Swaps in an antibody Fv modelled against a pentapeptide repeat protein

The target is a pentapeptide repeat-containing protein from Actinomycetes, and the sequence used may be a single domain of it. The site is mostly loop, with a short helical portion, and mixes acidic, polar and hydrophobic residues.

Target sequence: MSGSYFSEASAIQADFHGTDLFMADLSDADLRGAQFAQANLTGSDLTNALLADEDGTNAANFRGAVADATTKWPTDFDPAQAGVEDVTDSASEMANSTDE

Starting Fv: VH: EVQLVQSGAEVKKPGESLKISCKGSGYNFDNFFIGWVRQMPGKGLEWMGIIDPYDSDTRYSPSFQGQVTISADKSISTAYLQWSSLKASDTAMYYCARASVLLRYSSFMIWGQGTMVTVSS VL: DIQMTQSPSTLSASVGDRVTITCRASQSISNYLAWYQQRPGKAPKLLIYKASTLRSGVPSRFSGSGSGTEFTLTISSLQPDDFATYYCQHYDYKTKPFTFGQGTKVEIK

Folding the sequences together gives this model.
């Protein structure tokens, strides 16, 4: 899935658990309820993605996802608060993290 | 339907312990912060603290640090507010409320109905 | 810590009046301010978030404005259900997550 193009896609409740989304274009996608546990989001673009309903219900789950400083997030999204692991100084670990 | 349902009203004496509850339903409980808010009779809203039920990370307002314990049991979708030794000044309405974990700047969109706690001799 | 100060503390108004409530932050909070309504004996209810975004289902007579340190809640034509206490709130989980103003009670004249 690395470098995949999902811009403006509907991926509601999609299961990206453990998926390699390196440099994927998820911009403007509907990601409500999508599961990103252990997904590789390094270099990916989530600009303007829809992550939850207004009240926070049907939220995408980012707990245990990995990303780096090049990952682009929607306005006001807080990756650390959402449980995303920042691996900026450990980029090579993403290629090998399936053993962990 | 998304709801926060709180335990019933309490009448207590100074020095007694108390644990009140806030049960969430209609959503994945451990994906949201639960905050506690005090309202003393005839007074305004005071934020007491907030918990992430996923890992029990808890933060307190400085005014309430060490005065109460906030906890959660995500297996039964319930958050708690607890006093080890009540004072008359703890007489108040206590609300729980839900906020998103995704956004740094998340407001309280869903509130419980409140639990009245009365502490008197 | 951020202090939120509302004015007035109480106001008297009649059905149909335009009502304006002000909230001042002790330091800039950008637009991260919410407005709540609380009727007597009821839980607070979110009206507006991000200073000016009306929550779905809230009547359009409610509006919010401002950024930085000065914020305003306006009710364009007061209705019987609007006699309540209104609170502003700054929210930032990382610093001092939730600070309420002291409230503004809107009473029937």
């Amino acid at each position: 899935m690395s470098g995949s193009y999902f811009s403006e896609a509907s991926a509601i409740q999609a299961d990206f658990h453990g998926t390699d989304l390196f440099m994927a274009d998820l911009s403007d996608a509907d990601l409500r309820g999508a599961q990103f546990a252990q997904a590789n989001l390094t270099g990916s673009d989530l600009t303007n993605a829809l992550l939850a309903d207004e009240d926070g219900t049907n939220a995408a789950n980012f707990r245990g996802a990995v990303a780096d400083a090049t990952t682009k997030w929607p306005t006001d999204f807080d990756p650390a608060q959402a449980g995303v692991e920042d691996v900026t100084d450990s980029a090579s670990e993403m290629a090998n993290s399936t053993d962990e | 339907e998304v709801q926060l349902v709180q335990s019933g009203a309490e009448v207590k004496k100074p020095g007694e312990s108390l644990k009140i509850s806030c049960k969430g339903s209609g959503y994945n409980f451990d994906n949201f912060f639960i905050g506690w808010v005090r309202q003393m009779p005839g007074k305004g809203l005071e934020w007491m603290g907030i918990i992430d039920p996923y890992d029990s990370d808890t933060r307190y307002s400085p005014s309430f640090q060490g005065q109460v314990t906030i906890s959660a049991d995500k297996s039964i979708s319930t958050a708690y507010l607890q006093w080890s030794s009540l004072k008359a000044s703890d007489t108040a309405m206590y609300y729980c409320a839900r906020a998103s974990v995704l956004l740094r700047y998340s407001s309280f969109m869903i509130w419980g109905q409140g639990t009245m706690v009365t502490v008197s001799s | 810590d951020i202090q939120m100060t509302q004015s007035p503390s109480t106001l008297s108004a009649s059905v149909g009046d335009r009502v304006t409530i002000t909230c001042r932050a002790s330091q800039s909070i950008s637009n991260y301010l919410a407005w709540y309504q609380q009727r007597p004996g009821k839980a607070p209810k979110l009206l507006i978030y991000k200073a000016s975004t009306l929550r779905s289902g809230v009547p359009s007579r409610f509006s919010g404005s401002g950024s930085g340190t000065e914020f305003t809640l306006t009710i364009s034509s007061l209705q019987p259900d609007d006699f309540a206490t209104y609170y502003c709130q700054h929210y930032d989980y990382k610093t001092k997550p939730f600070t309420f103003g002291q409230g503004t009670k809107v009473e029937i004249k």

All structures here are computer models, and the binding outcomes are predicted from them rather than measured. Numbering is sequential along each chain, without an antibody numbering scheme. Binder residues carry the label VH or VL, and unlabelled residues belong to the target.

In the starting model, CDR-H3 lies along the target's D76 to Q81 stretch, with VH L102 against L51, F62 and F77. CDR-H1 and CDR-H2 reach G56, R63 and Q81, while VL meets the acidic E54, D76 and D78. Each trial alters the running best, initially this design, and is compared with it.

Trial 1 combines Y to I at VL position 32 with R to K at VL position 55, and predicted binding is about unchanged. In CDR-L1, isoleucine gives up the tyrosine's hydrogen bond to D76, suggesting that this bond is dispensable. In CDR-L2, lysine only grazes E54, as arginine did. Neither swap is kept.

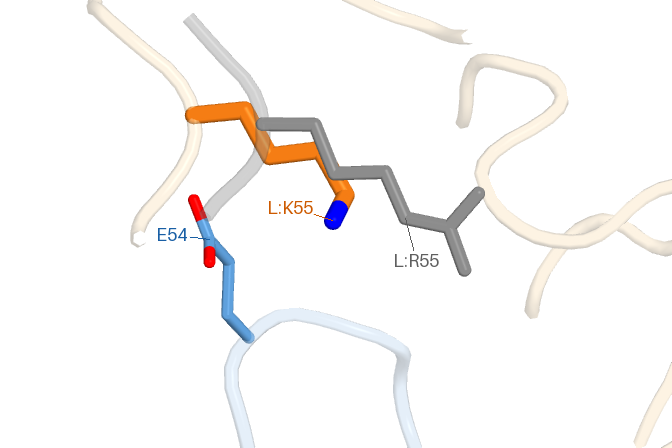
R to K at VL position 55 beside E54, with the old side chain gray, the new one orange and target residues blue. Each close-up shows one of several predicted models, with close polar atoms joined by dashes; only those that persist from model to model count as bonds in the text.

Trial 2, Y to K at VL position 32, is predicted to diminish binding. Lysine might seem a natural partner for D76, but the variant cannot be placed reliably on the target, so its contacts offer no explanation. The tyrosine stays.

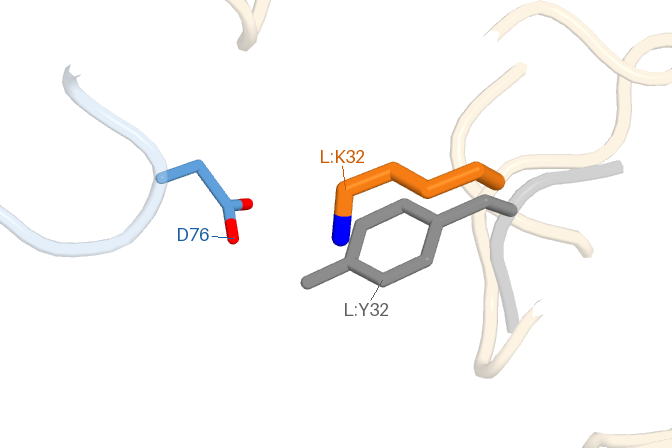
Y to K at VL position 32 near D76, with the variant laid onto the earlier design's pose.

Trial 3 pairs D to T at VH position 30 with M to N at VH position 109, giving a poorer predicted binder. Originally, the backbone of VH D30 in CDR-H1 hydrogen-bonds to R63, and VH M109 in CDR-H3 rests against E54 and D55. The variant's binding arrangement is uncertain, and neither swap can be singled out. Both are dropped.

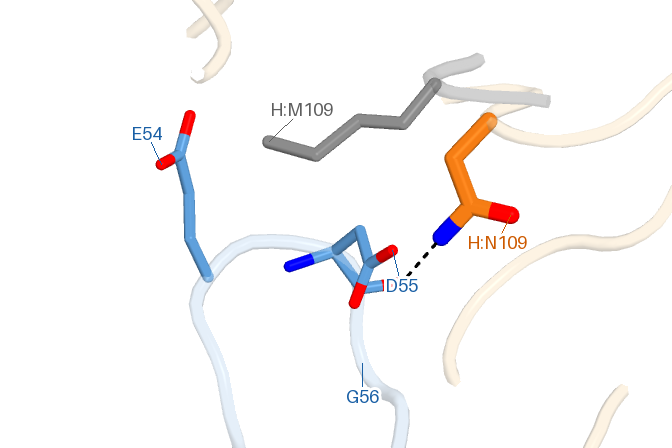
M to N at VH position 109, with E54, D55 and G56.

In trial 4, Y to I at VH position 54 is predicted to be tolerated. Isoleucine lies against R63 as the CDR-H2 tyrosine did, so a ring seems unnecessary. VH D52 trades its R63 salt bridge for a hydrogen bond to Q81, and VH L102 reaches A82, but CDR-H3 loses its backbone bonds to Q81. The running best stands.

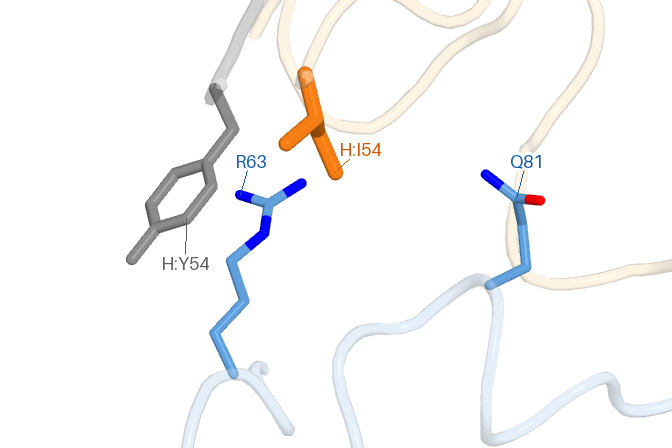
Y to I at VH position 54, with R63 and Q81.

Trial 5, V to W at VH position 101, is predicted to be severely damaging and is discarded. The CDR-H3 valine hydrogen-bonds to Q81 through its backbone. No dependable complex emerges with tryptophan, whose large ring may not fit where the loop runs so close to the target.

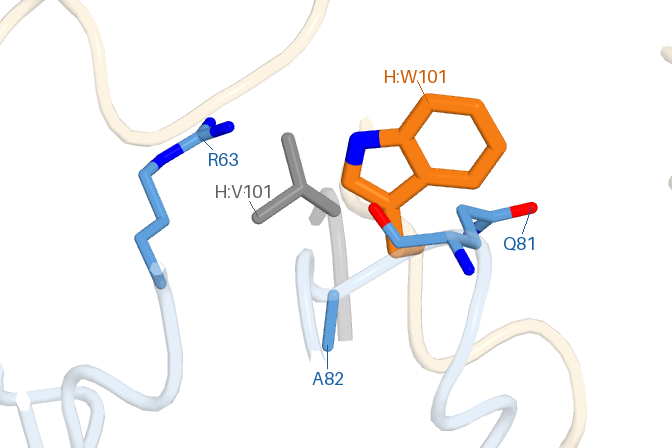
W in place of V at VH position 101 near R63, Q81 and A82, with the variant laid onto the earlier design's pose.

With D to P at VH position 52, trial 6 leaves predicted binding much the same. Proline cannot keep the salt bridge to R63. The hydrogen bonds from VH D30 to R63 and VH R98 to T57 also go, while VH F32 gains contact with T57. The bridge appears to contribute little overall, and the swap is not retained.

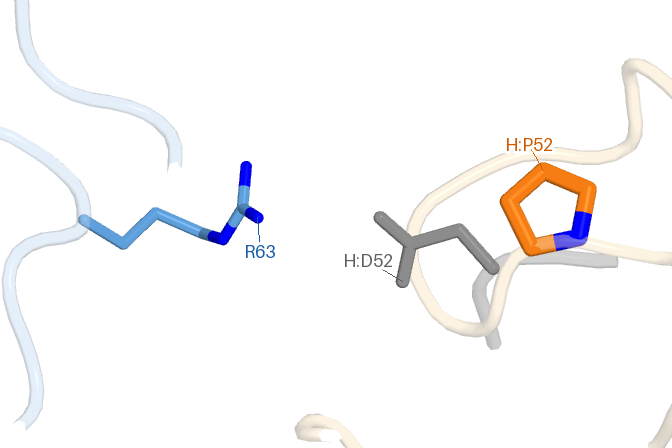
D to P at VH position 52, beside R63.

Trial 7 changes R to Y at VH position 98, at the base of CDR-H3, and is predicted to be neutral. Tyrosine preserves the arginine's hydrogen bond to the D55 backbone but loses the one to T57. Positive charge seems optional here, although the arginine remains in the running best.

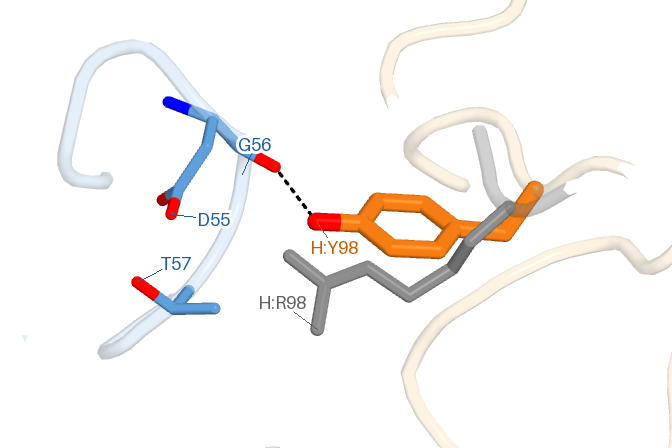
R to Y at VH position 98, with D55, G56 and T57.

Y to H at VL position 32, in trial 8, is predicted to be tolerated. The shorter histidine only brushes D76, and the salt bridges from VL K50 to D76 and VH D52 to R63 disappear. This again suggests that these polar contacts are expendable. Nothing is carried forward.

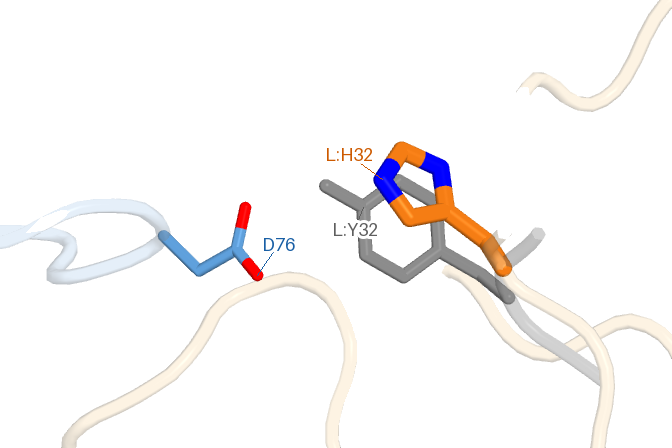
Y to H at VL position 32, beside D76.

Trial 9, R to Q at VH position 98, yields a comparable predicted binder. Glutamine holds neither of the arginine's hydrogen bonds, but VH N31 now touches A59 and bonds to its backbone, and VH F32 meets T57. These CDR-H1 contacts may offset the loss. The running best is unchanged.

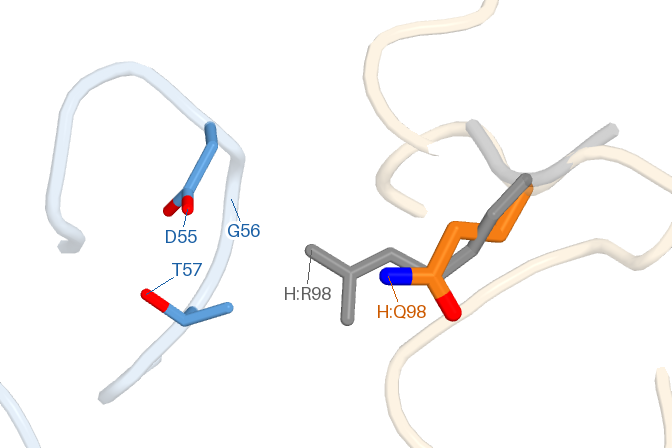
R to Q at VH position 98, with D55, G56 and T57.

In trial 10, L to F at VH position 103 is predicted to boost binding greatly. Phenylalanine keeps the leucine's contact with D76 and its backbone bond to Q81, and also reaches F77. The larger ring probably extends the hydrophobic contact made by neighbouring VH L102. Elsewhere, VH N31 gains a hydrogen bond to the A60 backbone and contact with N61. This variant becomes the running best.

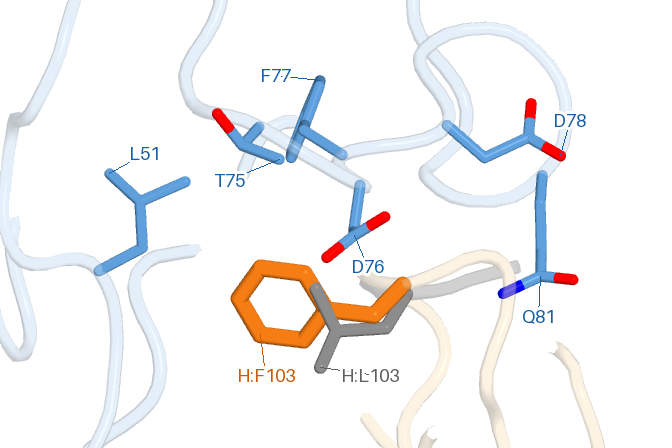
L to F at VH position 103, with L51, T75, D76, F77, D78 and Q81.

Trial 11, Y to L at VL position 93, is predicted to be damaging. The CDR-L3 tyrosine lightly touches D78 and Q81, whereas leucine only skims Q81. VH N31 loses contact with N61, and VH V101 loses a backbone bond with A82, so the tyrosine may help seat the heavy-chain loops. It is retained.

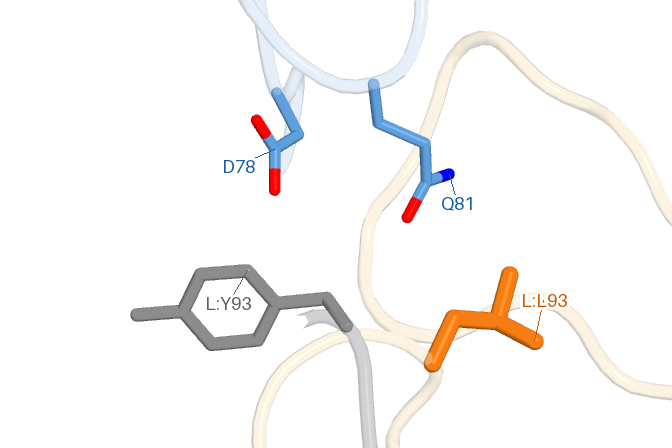
Y to L at VL position 93, with D78 and Q81.

Trial 12 makes the swap N to D at VH position 28, which is predicted to be advantageous. The CDR-H1 asparagine has no persistent target contact, and aspartate only just reaches N61, which hardly explains the gain. The swap joins the running best.

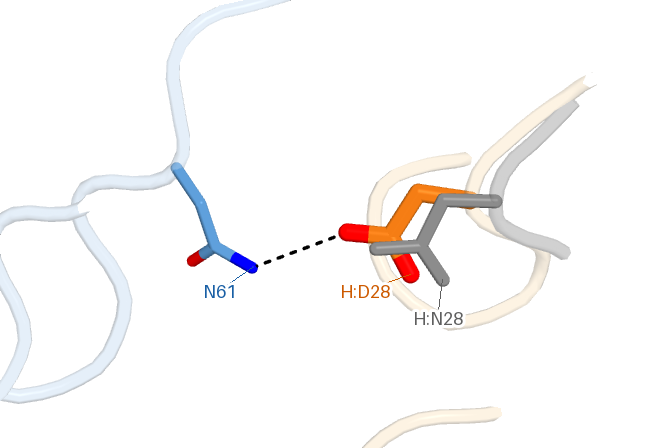
N to D at VH position 28, near N61.

Trial 13 couples F to Y at VH position 32 with M to F at VH position 109, producing a better predicted binder. Tyrosine keeps the ring against G56 and A59 and adds hydrogen bonds to the backbone of G56, N58 and A59, a good chemical match for a loop with exposed peptide groups. VH F109 covers E54 and D55, where methionine in the running best met only D55. VL Y32 also settles against D76, while VH R104 loses its packing with D78. The credit cannot be divided, and both swaps are carried forward.

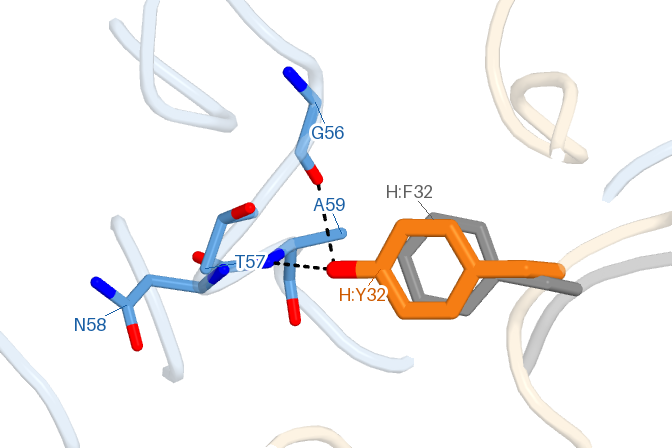
F to Y at VH position 32, with G56, T57, N58 and A59.

In trial 14, N to R at VH position 31 together with Y to T at VH position 54 is predicted to diminish binding sharply. Arginine still touches N61 but lacks the asparagine's bonds to the A59 and A60 backbone. Threonine keeps contact with R63 and adds a hydrogen bond, yet VH D30 loses its own bond to R63 and VH F103 leaves L51. Lost backbone bonding is a plausible cause, but either swap could be responsible. Neither is kept.

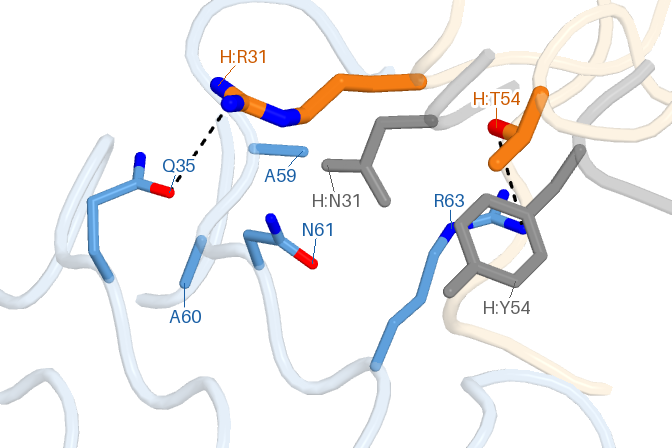
N to R at VH position 31 and Y to T at VH position 54, with Q35, A59, A60, N61 and R63.

Trial 15 joins Y to T at VH position 54 with Y to I at VL position 49, and the result is a much poorer predicted binder. Threonine again bonds to R63. Isoleucine forfeits the framework tyrosine's hydrogen bond and packing with E54, and VL Y32 no longer rests against D76. Losing the hold on E54 may be costly, although threonine, shared with the previous trial and never tested alone, is also suspect. Both swaps are dropped.

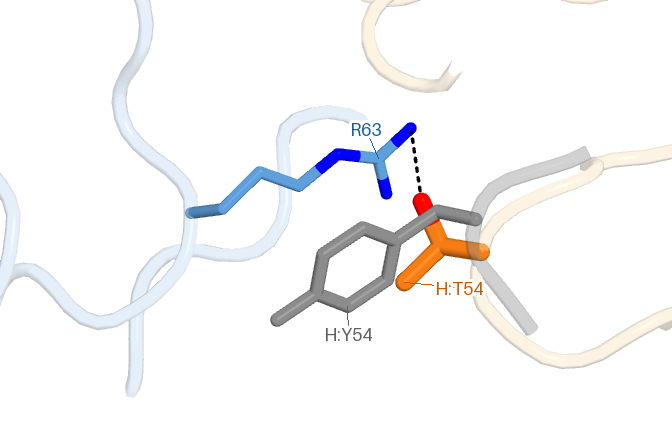
Y to T at VH position 54, beside R63.

Y to R at VL position 93, in trial 16, is predicted to be tolerated. Arginine exchanges the tyrosine's contact with Q81 for packing and a salt bridge with D78, while VH F103 loses L51 and VL Y32 its packing with D76. The bridge, which leucine could not form, may compensate. The running best keeps tyrosine.

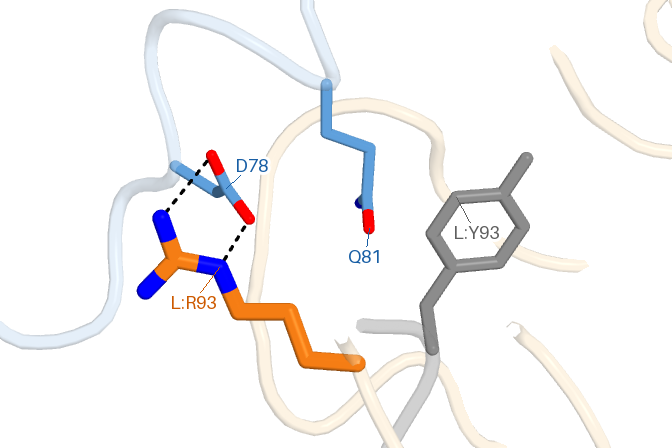
Y to R at VL position 93, with D78 and Q81.

Trial 17 introduces F to Q at VH position 33 and Y to D at VL position 32, and the pair is predicted to be damaging. The rings lay against Q81 and D76 respectively, and neither replacement maintains target contact. Aspartate may also be repelled by D76. CDR-H3 gains contacts with D76, Q81 and A82, but VH F103 leaves L51, VL S56 loses a hydrogen bond to E54 and VL K94 loses its salt bridge with D78. The swaps, whose effects cannot be separated, are discarded.

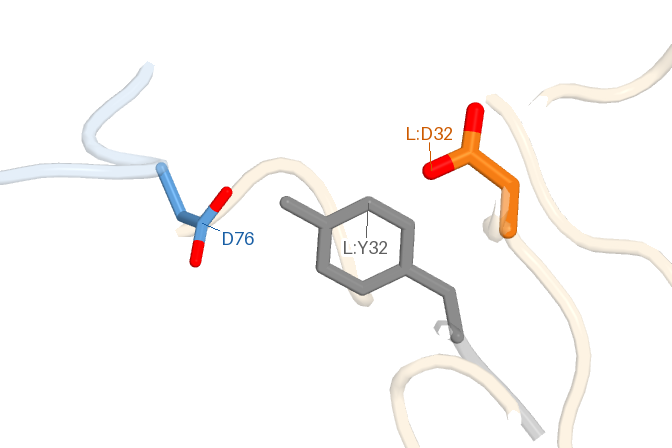
Y to D at VL position 32, beside D76.

Trial 18 applies Y to L at VH position 32 and F to L at VH position 103, and is predicted to diminish binding. VH L32 touches G56 and T57 but makes none of the tyrosine's backbone hydrogen bonds, while VH L103 no longer reaches L51 or F77. VH R98 also loses its bonds to D55 and T57, and VH N31 its contact with N61. The result agrees with trial 10 without isolating either swap, and neither is kept.

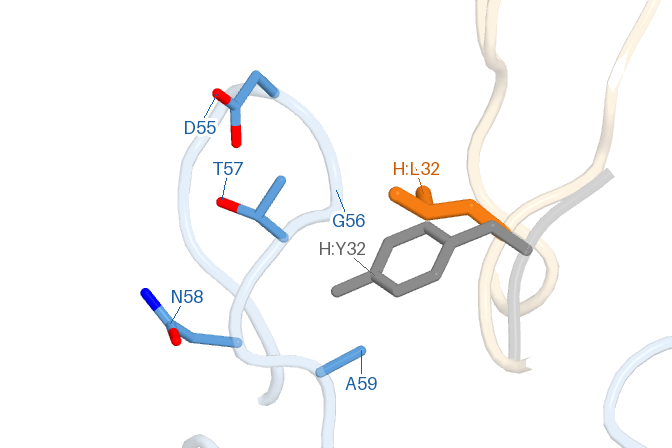
Y to L at VH position 32, with D55, G56, T57, N58 and A59.

The overall best is the design from trial 13, a far better predicted binder than the start, with a confidently modelled interface. All its swaps are in VH: N to D at position 28, F to Y at position 32, L to F at position 103 and M to F at position 109.

Final Fv: VH: EVQLVQSGAEVKKPGESLKISCKGSGYDFDNYFIGWVRQMPGKGLEWMGIIDPYDSDTRYSPSFQGQVTISADKSISTAYLQWSSLKASDTAMYYCARASVLFRYSSFFIWGQGTMVTVSS VL: DIQMTQSPSTLSASVGDRVTITCRASQSISNYLAWYQQRPGKAPKLLIYKASTLRSGVPSRFSGSGSGTEFTLTISSLQPDDFATYYCQHYDYKTKPFTFGQGTKVEIK

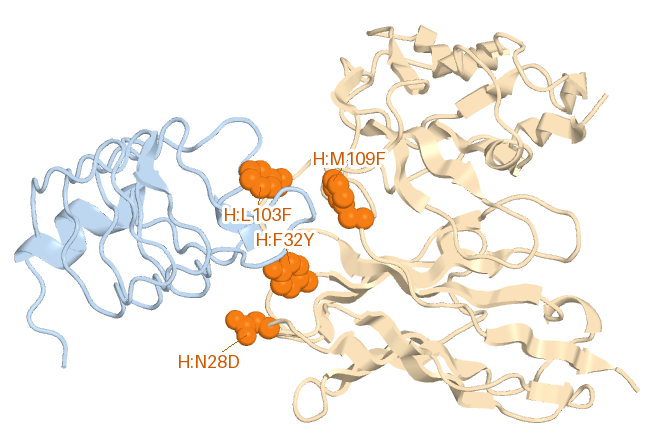
The whole final complex, with the target pale blue, the binder pale orange and side chains that differ from the start as orange spheres.

For this target, the predictions favor a hydrophobic CDR-H3 against L51, F62 and F77, with leucine at VH 102 and, most clearly, phenylalanine at VH 103, beside backbone bonds to D76, D78 and Q81. They favor aspartate at VH 28 and hydrogen bonding to the G56 to A60 backbone from asparagine at VH 31 and tyrosine at VH 32. Aromatic residues at VH 109 and VL 49 suit the E54 region, though the evidence for these and for VH 31 and 32 comes from paired swaps. VL 93 accepts tyrosine or arginine, and the charged side chains at VH 52 and 98 appear replaceable. The predictions argue against tryptophan at VH 101, lysine at VL 32 and leucine at VL 93 and, less certainly, against threonine at VH 54 or aspartate at VL 32.